# Tuning a minibinder against a Schmittlotzvirus virion-associated protein

The target is a virion-associated protein from Schmittlotzvirus, possibly just one domain of it.

Target sequence: METKLTYGNRVTLPEFAKYIVAPAFHEIEGRAIPVTGVDDDASGTQATKLPFVLVGLRQGDTSGPATIAGNSTINLRDDFIVEFNMKKERYRDRKGGETPFFSYYDYESIRDRLFNSMIEFSGEHGITFEFVSLDISTEGDVVYIEFRFRQNYEWCETVREADTTIEAGRFSINLQGC

Starting design: DDDDDGGGTDYERFMRKMRKLARFFAKRFKRHYGDPLGNLTPKDRKRLLRRVRILLRAYAPNITDEDLERVLRFVRTL

This is the structural model for those sequences.
Amino acid sequence: METKLTYGNRVTLPEFAKYIVAPAFHEIEGRAIPVTGVDDDASGTQATKLPFVLVGLRQGDTSGPATIAGNSTINLRDDFIVEFNMKKERYRDRKGGETPFFSYYDYESIRDRLFNSMIEFSGEHGITFEFVSLDISTEGDVVYIEFRFRQNYEWCETVREADTTIEAGRFSINLQGC
Amino acid sequence: DDDDDGGGTDYERFMRKMRKLARFFAKRFKRHYGDPLGNLTPKDRKRLLRRVRILLRAYAPNITDEDLERVLRFVRTL
């Protein structure tokens, strides 16, 4: 059974989270890593267990001037931000002290999971993403691994089907021409 | 290291750490969602506050609601 997408040529933020990001982290050491969106506040009273993933959408600029007129095609760029949040792990050194280090969820493993999920999704739906950047930031015991992926897509006006003759005051309209 | 302000009570050190974390999260949010100068729309400022709340509850699960709101008030000044 195929996954039904809202649009044929792109994913929405909820679809990105559900069909790409969540499967990438479905099972790590016997459990799923929670995935939540930036706008999600439905259960804002409960602490989210670490590690967890935040997903967000930033609409970028068009790739050039865009005129909104009949039969126009507008090229749009959406950037998806995936943020993996975790604590540094600790280990005992030879002197018995604990030293924080980068955890079992290192960035290469996390990256590879996301890439593999995107490859599988692309094979099923033909929708591809550009890898824009990876950044790793820390503050104290916080480890924050962020990815930016880009979806380029075309928006176009619904193409109207022209009759073989133009009748006064009436046109037939078809959906989507590109 | 990250609490080099020289002390205070355990509570005061905790709150300074929470504000430092909140600043760190806000900086990252602005990098992704702000304009080139780092300014956020009112909608995105609300999103920032929700983001910081979620993150602080995850990283400091024992933070009280009162103290969390104090940190969020600080975030509004950023």

This 78-residue minibinder lays two helices across the target's strands and neighbouring loops. Helix 1 sets Phe24 against the target's Ser137–Glu139 and Tyr144, while Arg28 and Arg31 pair with the target's Asp135. Helix 2 covers the target's Leu50, Phe52 and Leu54 and forms salt bridges to its Asp39 and Glu83.

All structures and outcomes here are computed predictions, not experimental results. Each trial is compared with the baseline, the best design so far.

## Trial 1: L21H + F25W

The L21H + F25W change is predicted to hurt binding badly. The binder's Leu21 and Phe25 originally touch the target's Glu139 and Val142, respectively. The variant has no reliable pose, so polar histidine and bulky tryptophan are both suspects. The baseline stays.

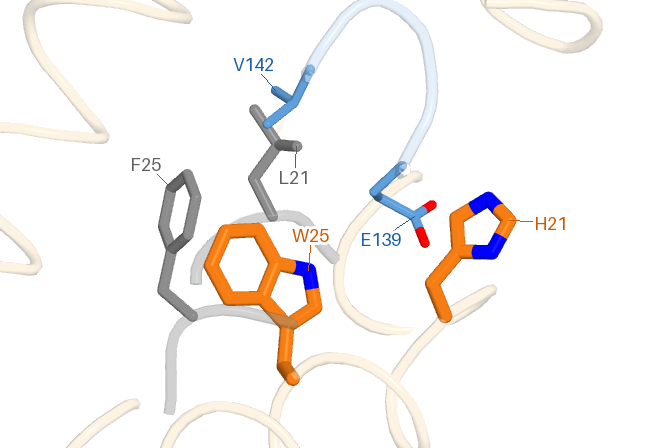
L21H + F25W overlaid on the earlier pose near Glu139 and Val142, with old side chains gray, new ones orange and target residues blue. These views use one predicted model apiece and draw its polar contacts as dashes; the description keeps to bonds found in a majority of the models.

## Trial 2: R31L + R47H

Summary for R31L + R47H: a predicted setback. Leucine forfeits the salt bridge to the target's Asp135, and histidine still touches its Val38 but loses the bridge to Asp39. Removing two positive charges beside acidic residues plausibly explains the loss. Neither change is kept.

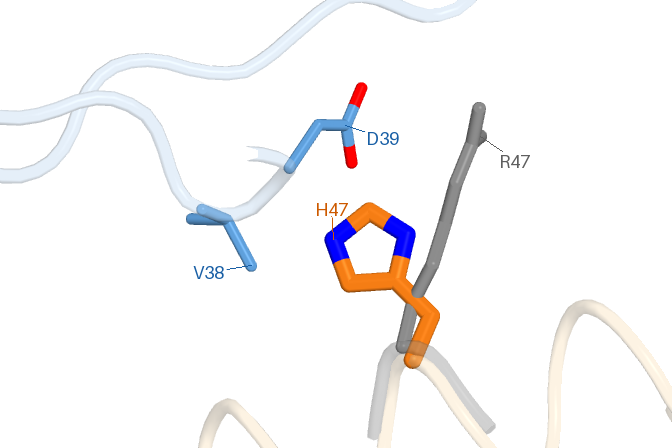
R47H beside the target's Val38 and Asp39.

## Trial 3: H32N + L55V

Following H32N + L55V, the complex shows improved binding in the model. Like histidine, Asn32 contacts the target's Arg58, Ile81 and Glu146, but it adds a hydrogen bond to Arg148. An amide can both donate and accept, which may suit these oppositely charged neighbours. The smaller Val55 keeps the target's Phe52 while giving up Leu54 and Asn85. The pair shares the credit and becomes the baseline.

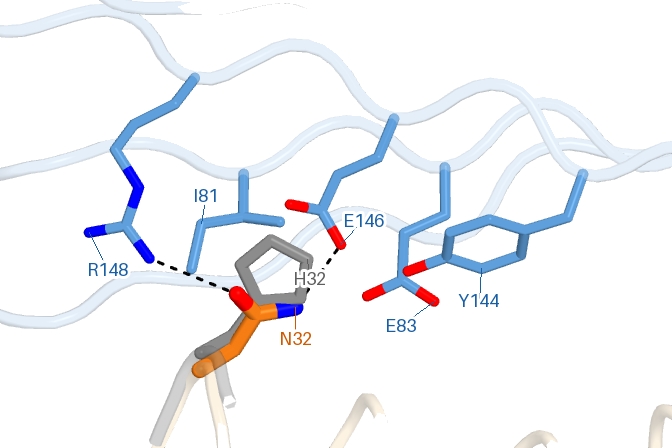
H32N near the target's Ile81, Glu146 and Arg148.

## Trial 4: F24A + Y33V

The F24A + Y33V form is expected to grip the target far less tightly. In the baseline, Phe24 covers the target's Ser137–Glu139 and Tyr144, and Tyr33 covers its Gly56, Leu57 and Ile81. Shrinking both rings probably strips away too much packing, and no dependable pose emerges. The baseline holds.

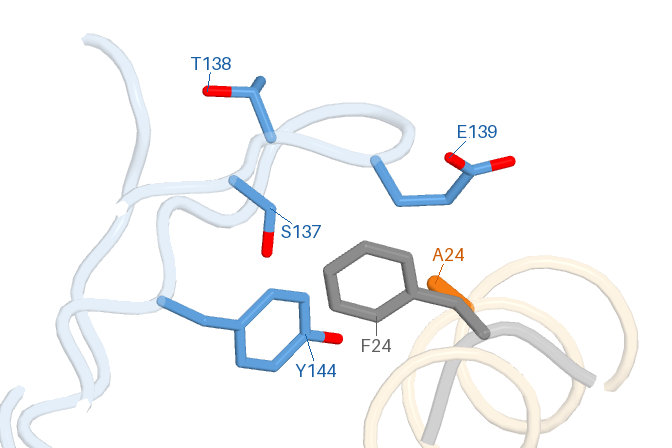
F24A beside the target's Ser137, Thr138, Glu139 and Tyr144.

## Trial 5: F24Y + N32F

The F24Y + N32F change greatly weakens predicted binding. The model cannot place this binder with confidence. Phenylalanine cannot reproduce Asn32's hydrogen bonds to the target's Glu146 and Arg148, and the hydroxyl added at binder position 24 could crowd its site. Both are discarded.

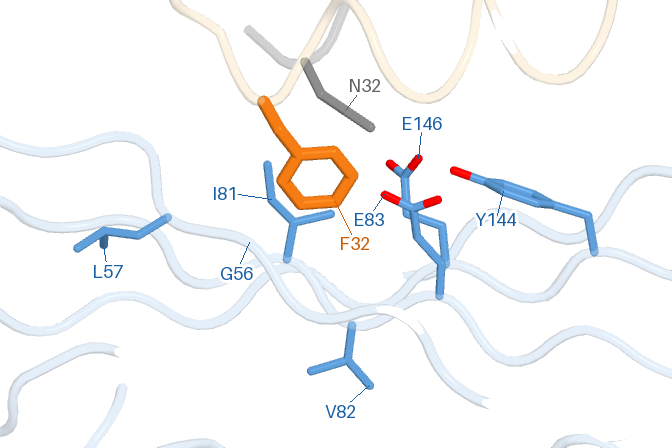
N32F overlaid on the earlier pose, near the target's Ile81, Tyr144 and Glu146.

## Trial 6: F25L + Y33F

Summary for F25L + Y33F: a large predicted setback. Leu25 loses the ring's packing against the target's Asn85 and Tyr144, whereas Phe33 keeps tyrosine's contacts and adds the target's Arg58. This points toward leucine's shorter reach, although the missing hydroxyl may also matter. The baseline stays.

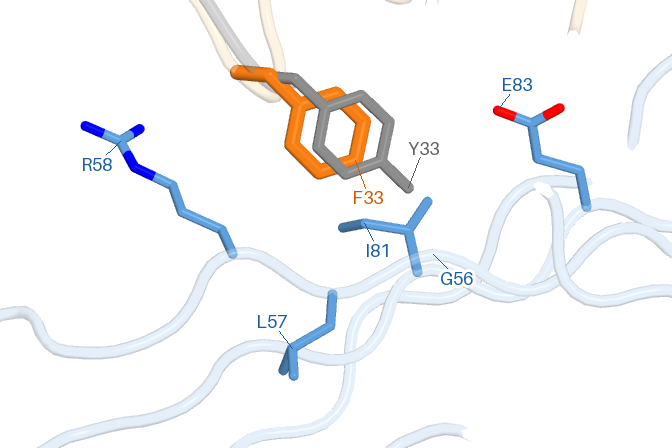
Y33F near the target's Gly56, Leu57, Arg58 and Ile81.

## Trial 7: F24N + K43R

Following F24N + K43R, modelled binding is severely impaired. Asn24 only grazes the target's Glu139, abandoning the broad patch that phenylalanine covers. Binder position 43 makes no lasting contact with either side chain, so the lost ring is the likelier cause. Neither change is kept.

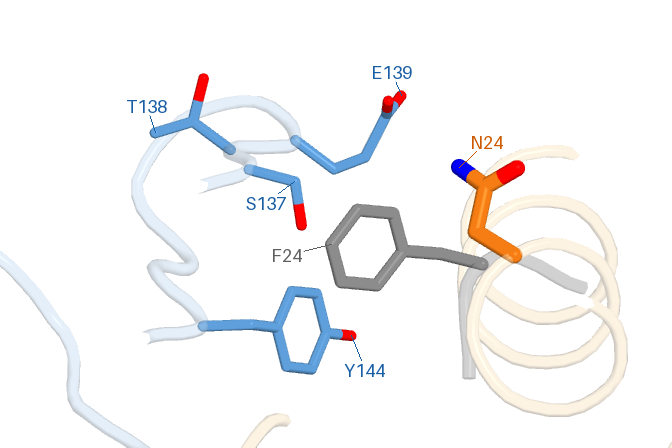
F24N beside the target's Ser137, Thr138, Glu139 and Tyr144.

## Trial 8: K43M + Y59K

The K43M + Y59K form is predicted to grip about as tightly as the baseline. Met43 stays clear of the target. Lys59 still lies against the target's Val142 and trades tyrosine's packing on Asp141 for a salt bridge, apparently an even exchange. The baseline is retained.

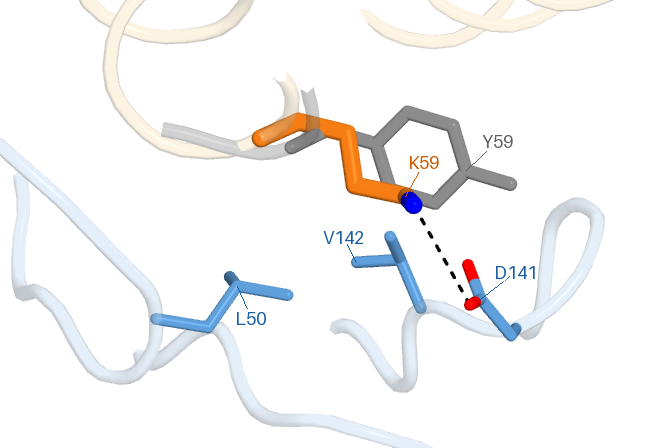
Y59K near the target's Leu50, Asp141 and Val142.

## Trial 9: R31M + Y59F

The R31M + Y59F change is computed to hurt binding sharply. Methionine cannot replace Arg31's salt bridges to the target's Asp135 and Glu146, and phenylalanine removes a hydroxyl near its Asp141. Without a trustworthy pose, the effects cannot be separated. Both are dropped.

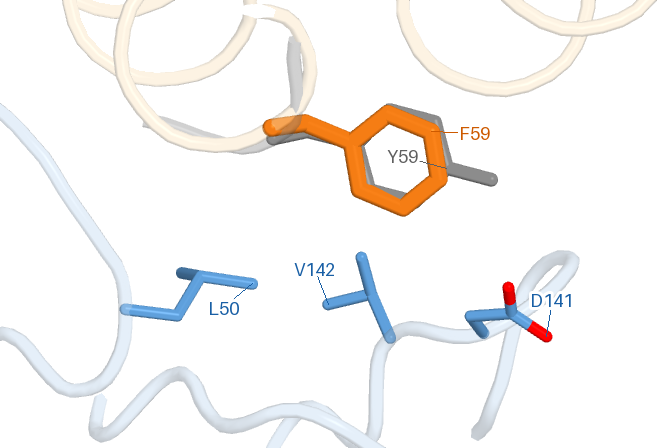
Y59F overlaid on the earlier pose, near the target's Leu50, Asp141 and Val142.

## Trial 10: K20H + Y33F

Summary for K20H + Y33F: a setback in the model. Binder position 20 just brushes the target's Glu139 either way, and Phe33 retains its partners Gly56, Leu57 and Ile81. The binder's Phe24 slips off the target's Thr138, but the contacts explain little. The baseline stays.

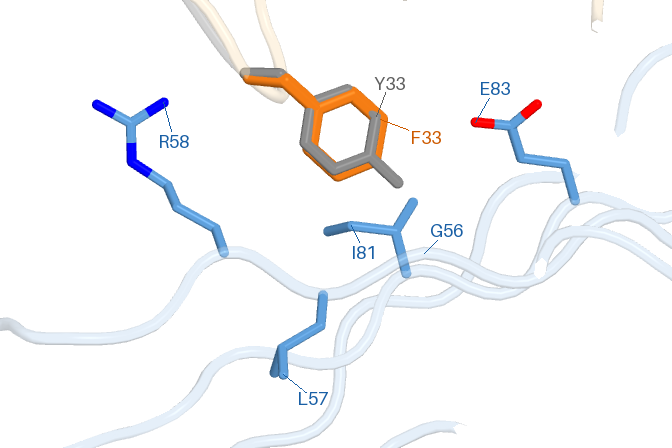
Y33F beside the target's Gly56, Leu57 and Ile81.

## Trial 11: G34E + R50Q

Following G34E + R50Q, predicted binding falls steeply. Glu34 keeps the backbone hydrogen bond to the target's Arg58, and Gln50 packs against its Val38 where arginine only skims Ala42. However, the binder's Asn32 and Tyr33 lose the target's Arg58 and Ile81, respectively. Replacing flexible glycine may strain the loop. Neither change is kept.

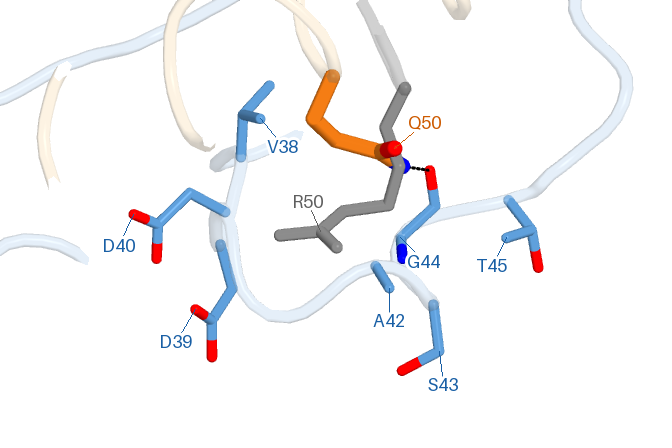
R50Q near the target's Val38, Asp39 and Ala42.

## Trial 12: D1T + L21F

The D1T + L21F form is expected to grip less tightly. Thr1 loses a marginal contact with the target's Lys88, while Phe21 adds the target's Tyr144 to leucine's partners, Glu139 and Val142. Elsewhere, the binder's Arg51 loses the target's Leu54 and Glu83, so the larger ring may disturb the overall fit. The baseline holds.

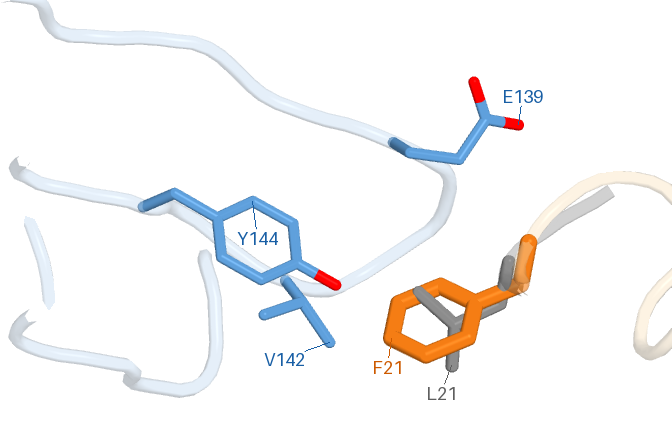
L21F beside the target's Glu139, Val142 and Tyr144.

## Trial 13: F25Y + R31K

The F25Y + R31K change is predicted to help binding. Tyr25 preserves the packing against the target's Asn85 and Tyr144 and adds a hydrogen bond to Asn85. Lys31 keeps the bridge to the target's Glu146, though it loses Asp135 and approaches the like-charged Arg148. The binder's Arg28 now bridges to Glu146 too. The hydroxyl is a plausible contributor, but is not tested alone. Both changes enter the baseline.

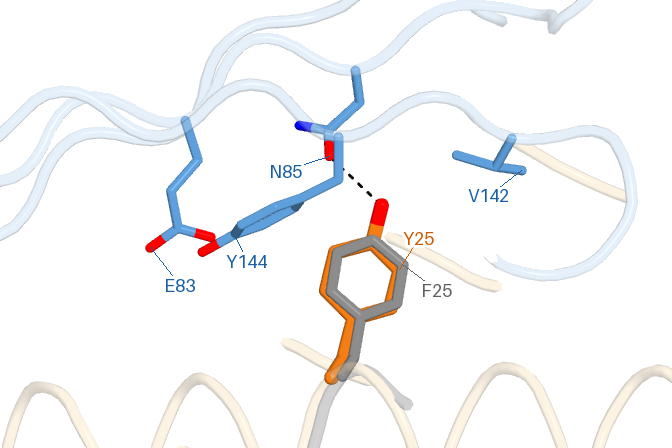
F25Y near the target's Glu83, Asn85, Val142 and Tyr144.

## Trial 14: Y25F + N32H

Summary for Y25F + N32H: a major predicted setback. Restoring these starting residues removes hydrogen bonds to the target's Asn85 and Arg148, although His32 gains one to its Tyr144. Packing even increases elsewhere, which suggests that the particular polar partners matter more than added contact. Tyr25 and Asn32 stay.

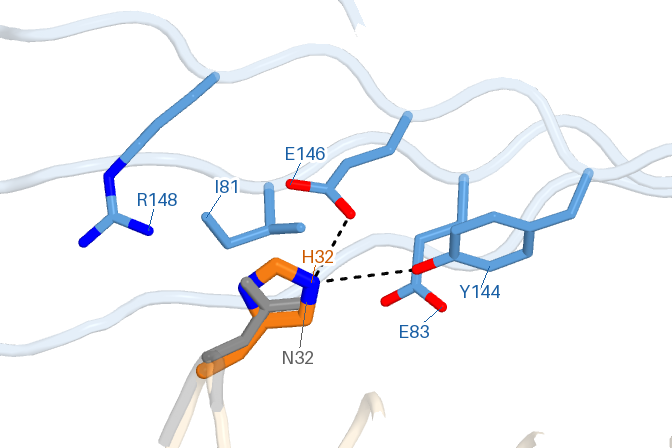
N32H near the target's Ile81, Tyr144, Glu146 and Arg148.

## Trial 15: R51K + R57H

Following R51K + R57H, modelled binding is essentially unchanged. Lys51 preserves the contact with the target's Leu54 and the bridge to Glu83, and adds Val38, so either long, positive side chain seems to serve. Binder position 57 only grazes the target around Thr48 in both forms. The baseline is retained.

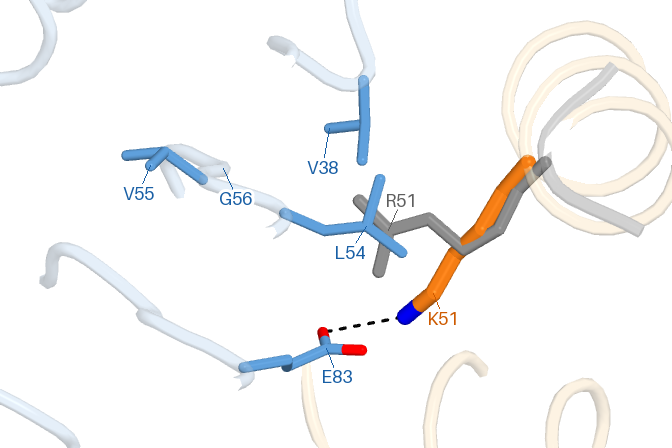
R51K beside the target's Val38, Leu54 and Glu83.

## Trial 16: R28L + G34N

The R28L + G34N form is predicted to grip far less tightly. Leu28 loses arginine's bridges to the target's Asp135 and Glu146 and its packing on Tyr144. Asn34 loses the backbone bond to the target's Arg58, and the binder shifts position. Either loss could unseat it, and neither change is kept.

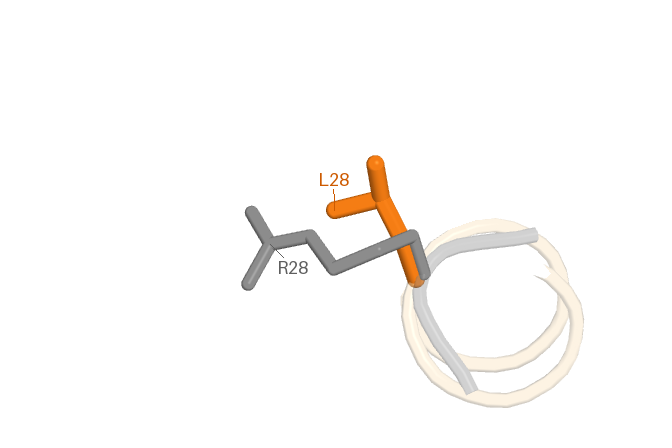
R28L with the old binder laid onto the new pose, and no target residue close enough to be drawn.

## Trial 17: Y33R + R47K

The Y33R + R47K change is expected to hurt binding severely. No convincing pose is found. Arg33 replaces a ring that lies across the target's Gly56–Arg58 and Ile81, and its charge may clash with Arg58. The shorter Lys47 might also weaken the bridge to the target's Asp39. The baseline stays.

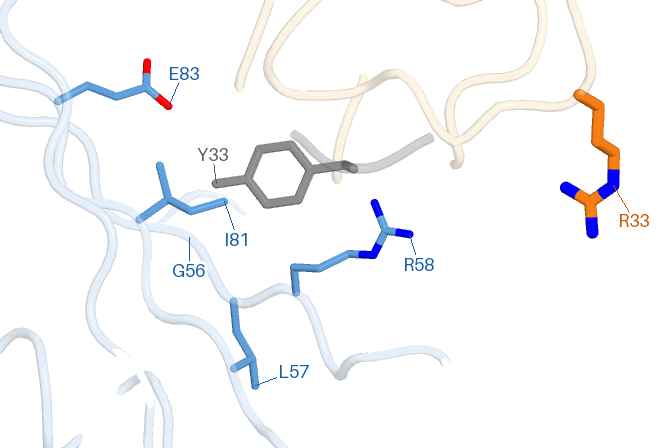
Y33R overlaid on the earlier pose, near the target's Gly56, Leu57, Arg58 and Ile81.

## The final design

The best design comes from trial 13 and carries F25Y + R31K + H32N + L55V. It is predicted to bind far better than the start, with a confidently modelled interface.

Final sequence: DDDDDGGGTDYERFMRKMRKLARFYAKRFKKNYGDPLGNLTPKDRKRLLRRVRIVLRAYAPNITDEDLERVLRFVRTL

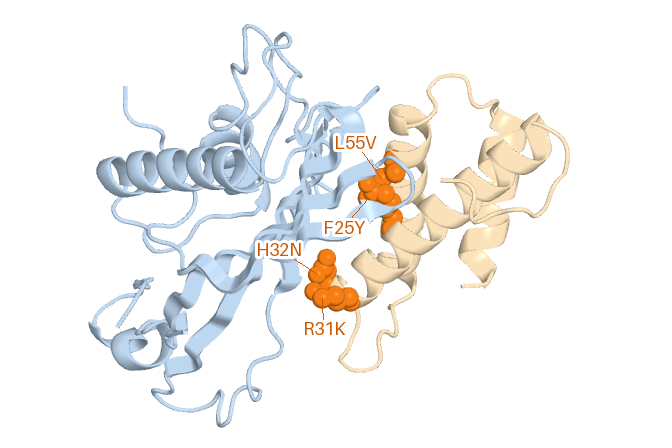
The final complex, with the target pale blue, the binder pale orange and side chains that differ from the start as orange spheres.

## What this target wants

Every trial pairs two changes, so single-position preferences remain inferences. On helix 1, the predictions favor rings on the target's strands: Phe24 over Ser137 and Tyr144, Tyr25 bonding to Asn85, and Tyr33 over Gly56 and Ile81. They also favor positive side chains at binder positions 28 and 31, facing the target's Asp135 and Glu146, and the small amide of Asn32 between its Glu146 and Arg148. Leucine is favored at binder position 21, and glycine at 34.

On helix 2, they favor Arg47 beside the target's Asp39, arginine or lysine at 51 for its Glu83, Val55 against its Phe52, and tyrosine or lysine at 59 near its Asp141. Binder positions 43 and 57 appear tolerant.

The predictions argue against shrinking the helix 1 rings, putting greasy residues in place of those that pair with charges, or adding bulk at binder positions 21, 32 and 34.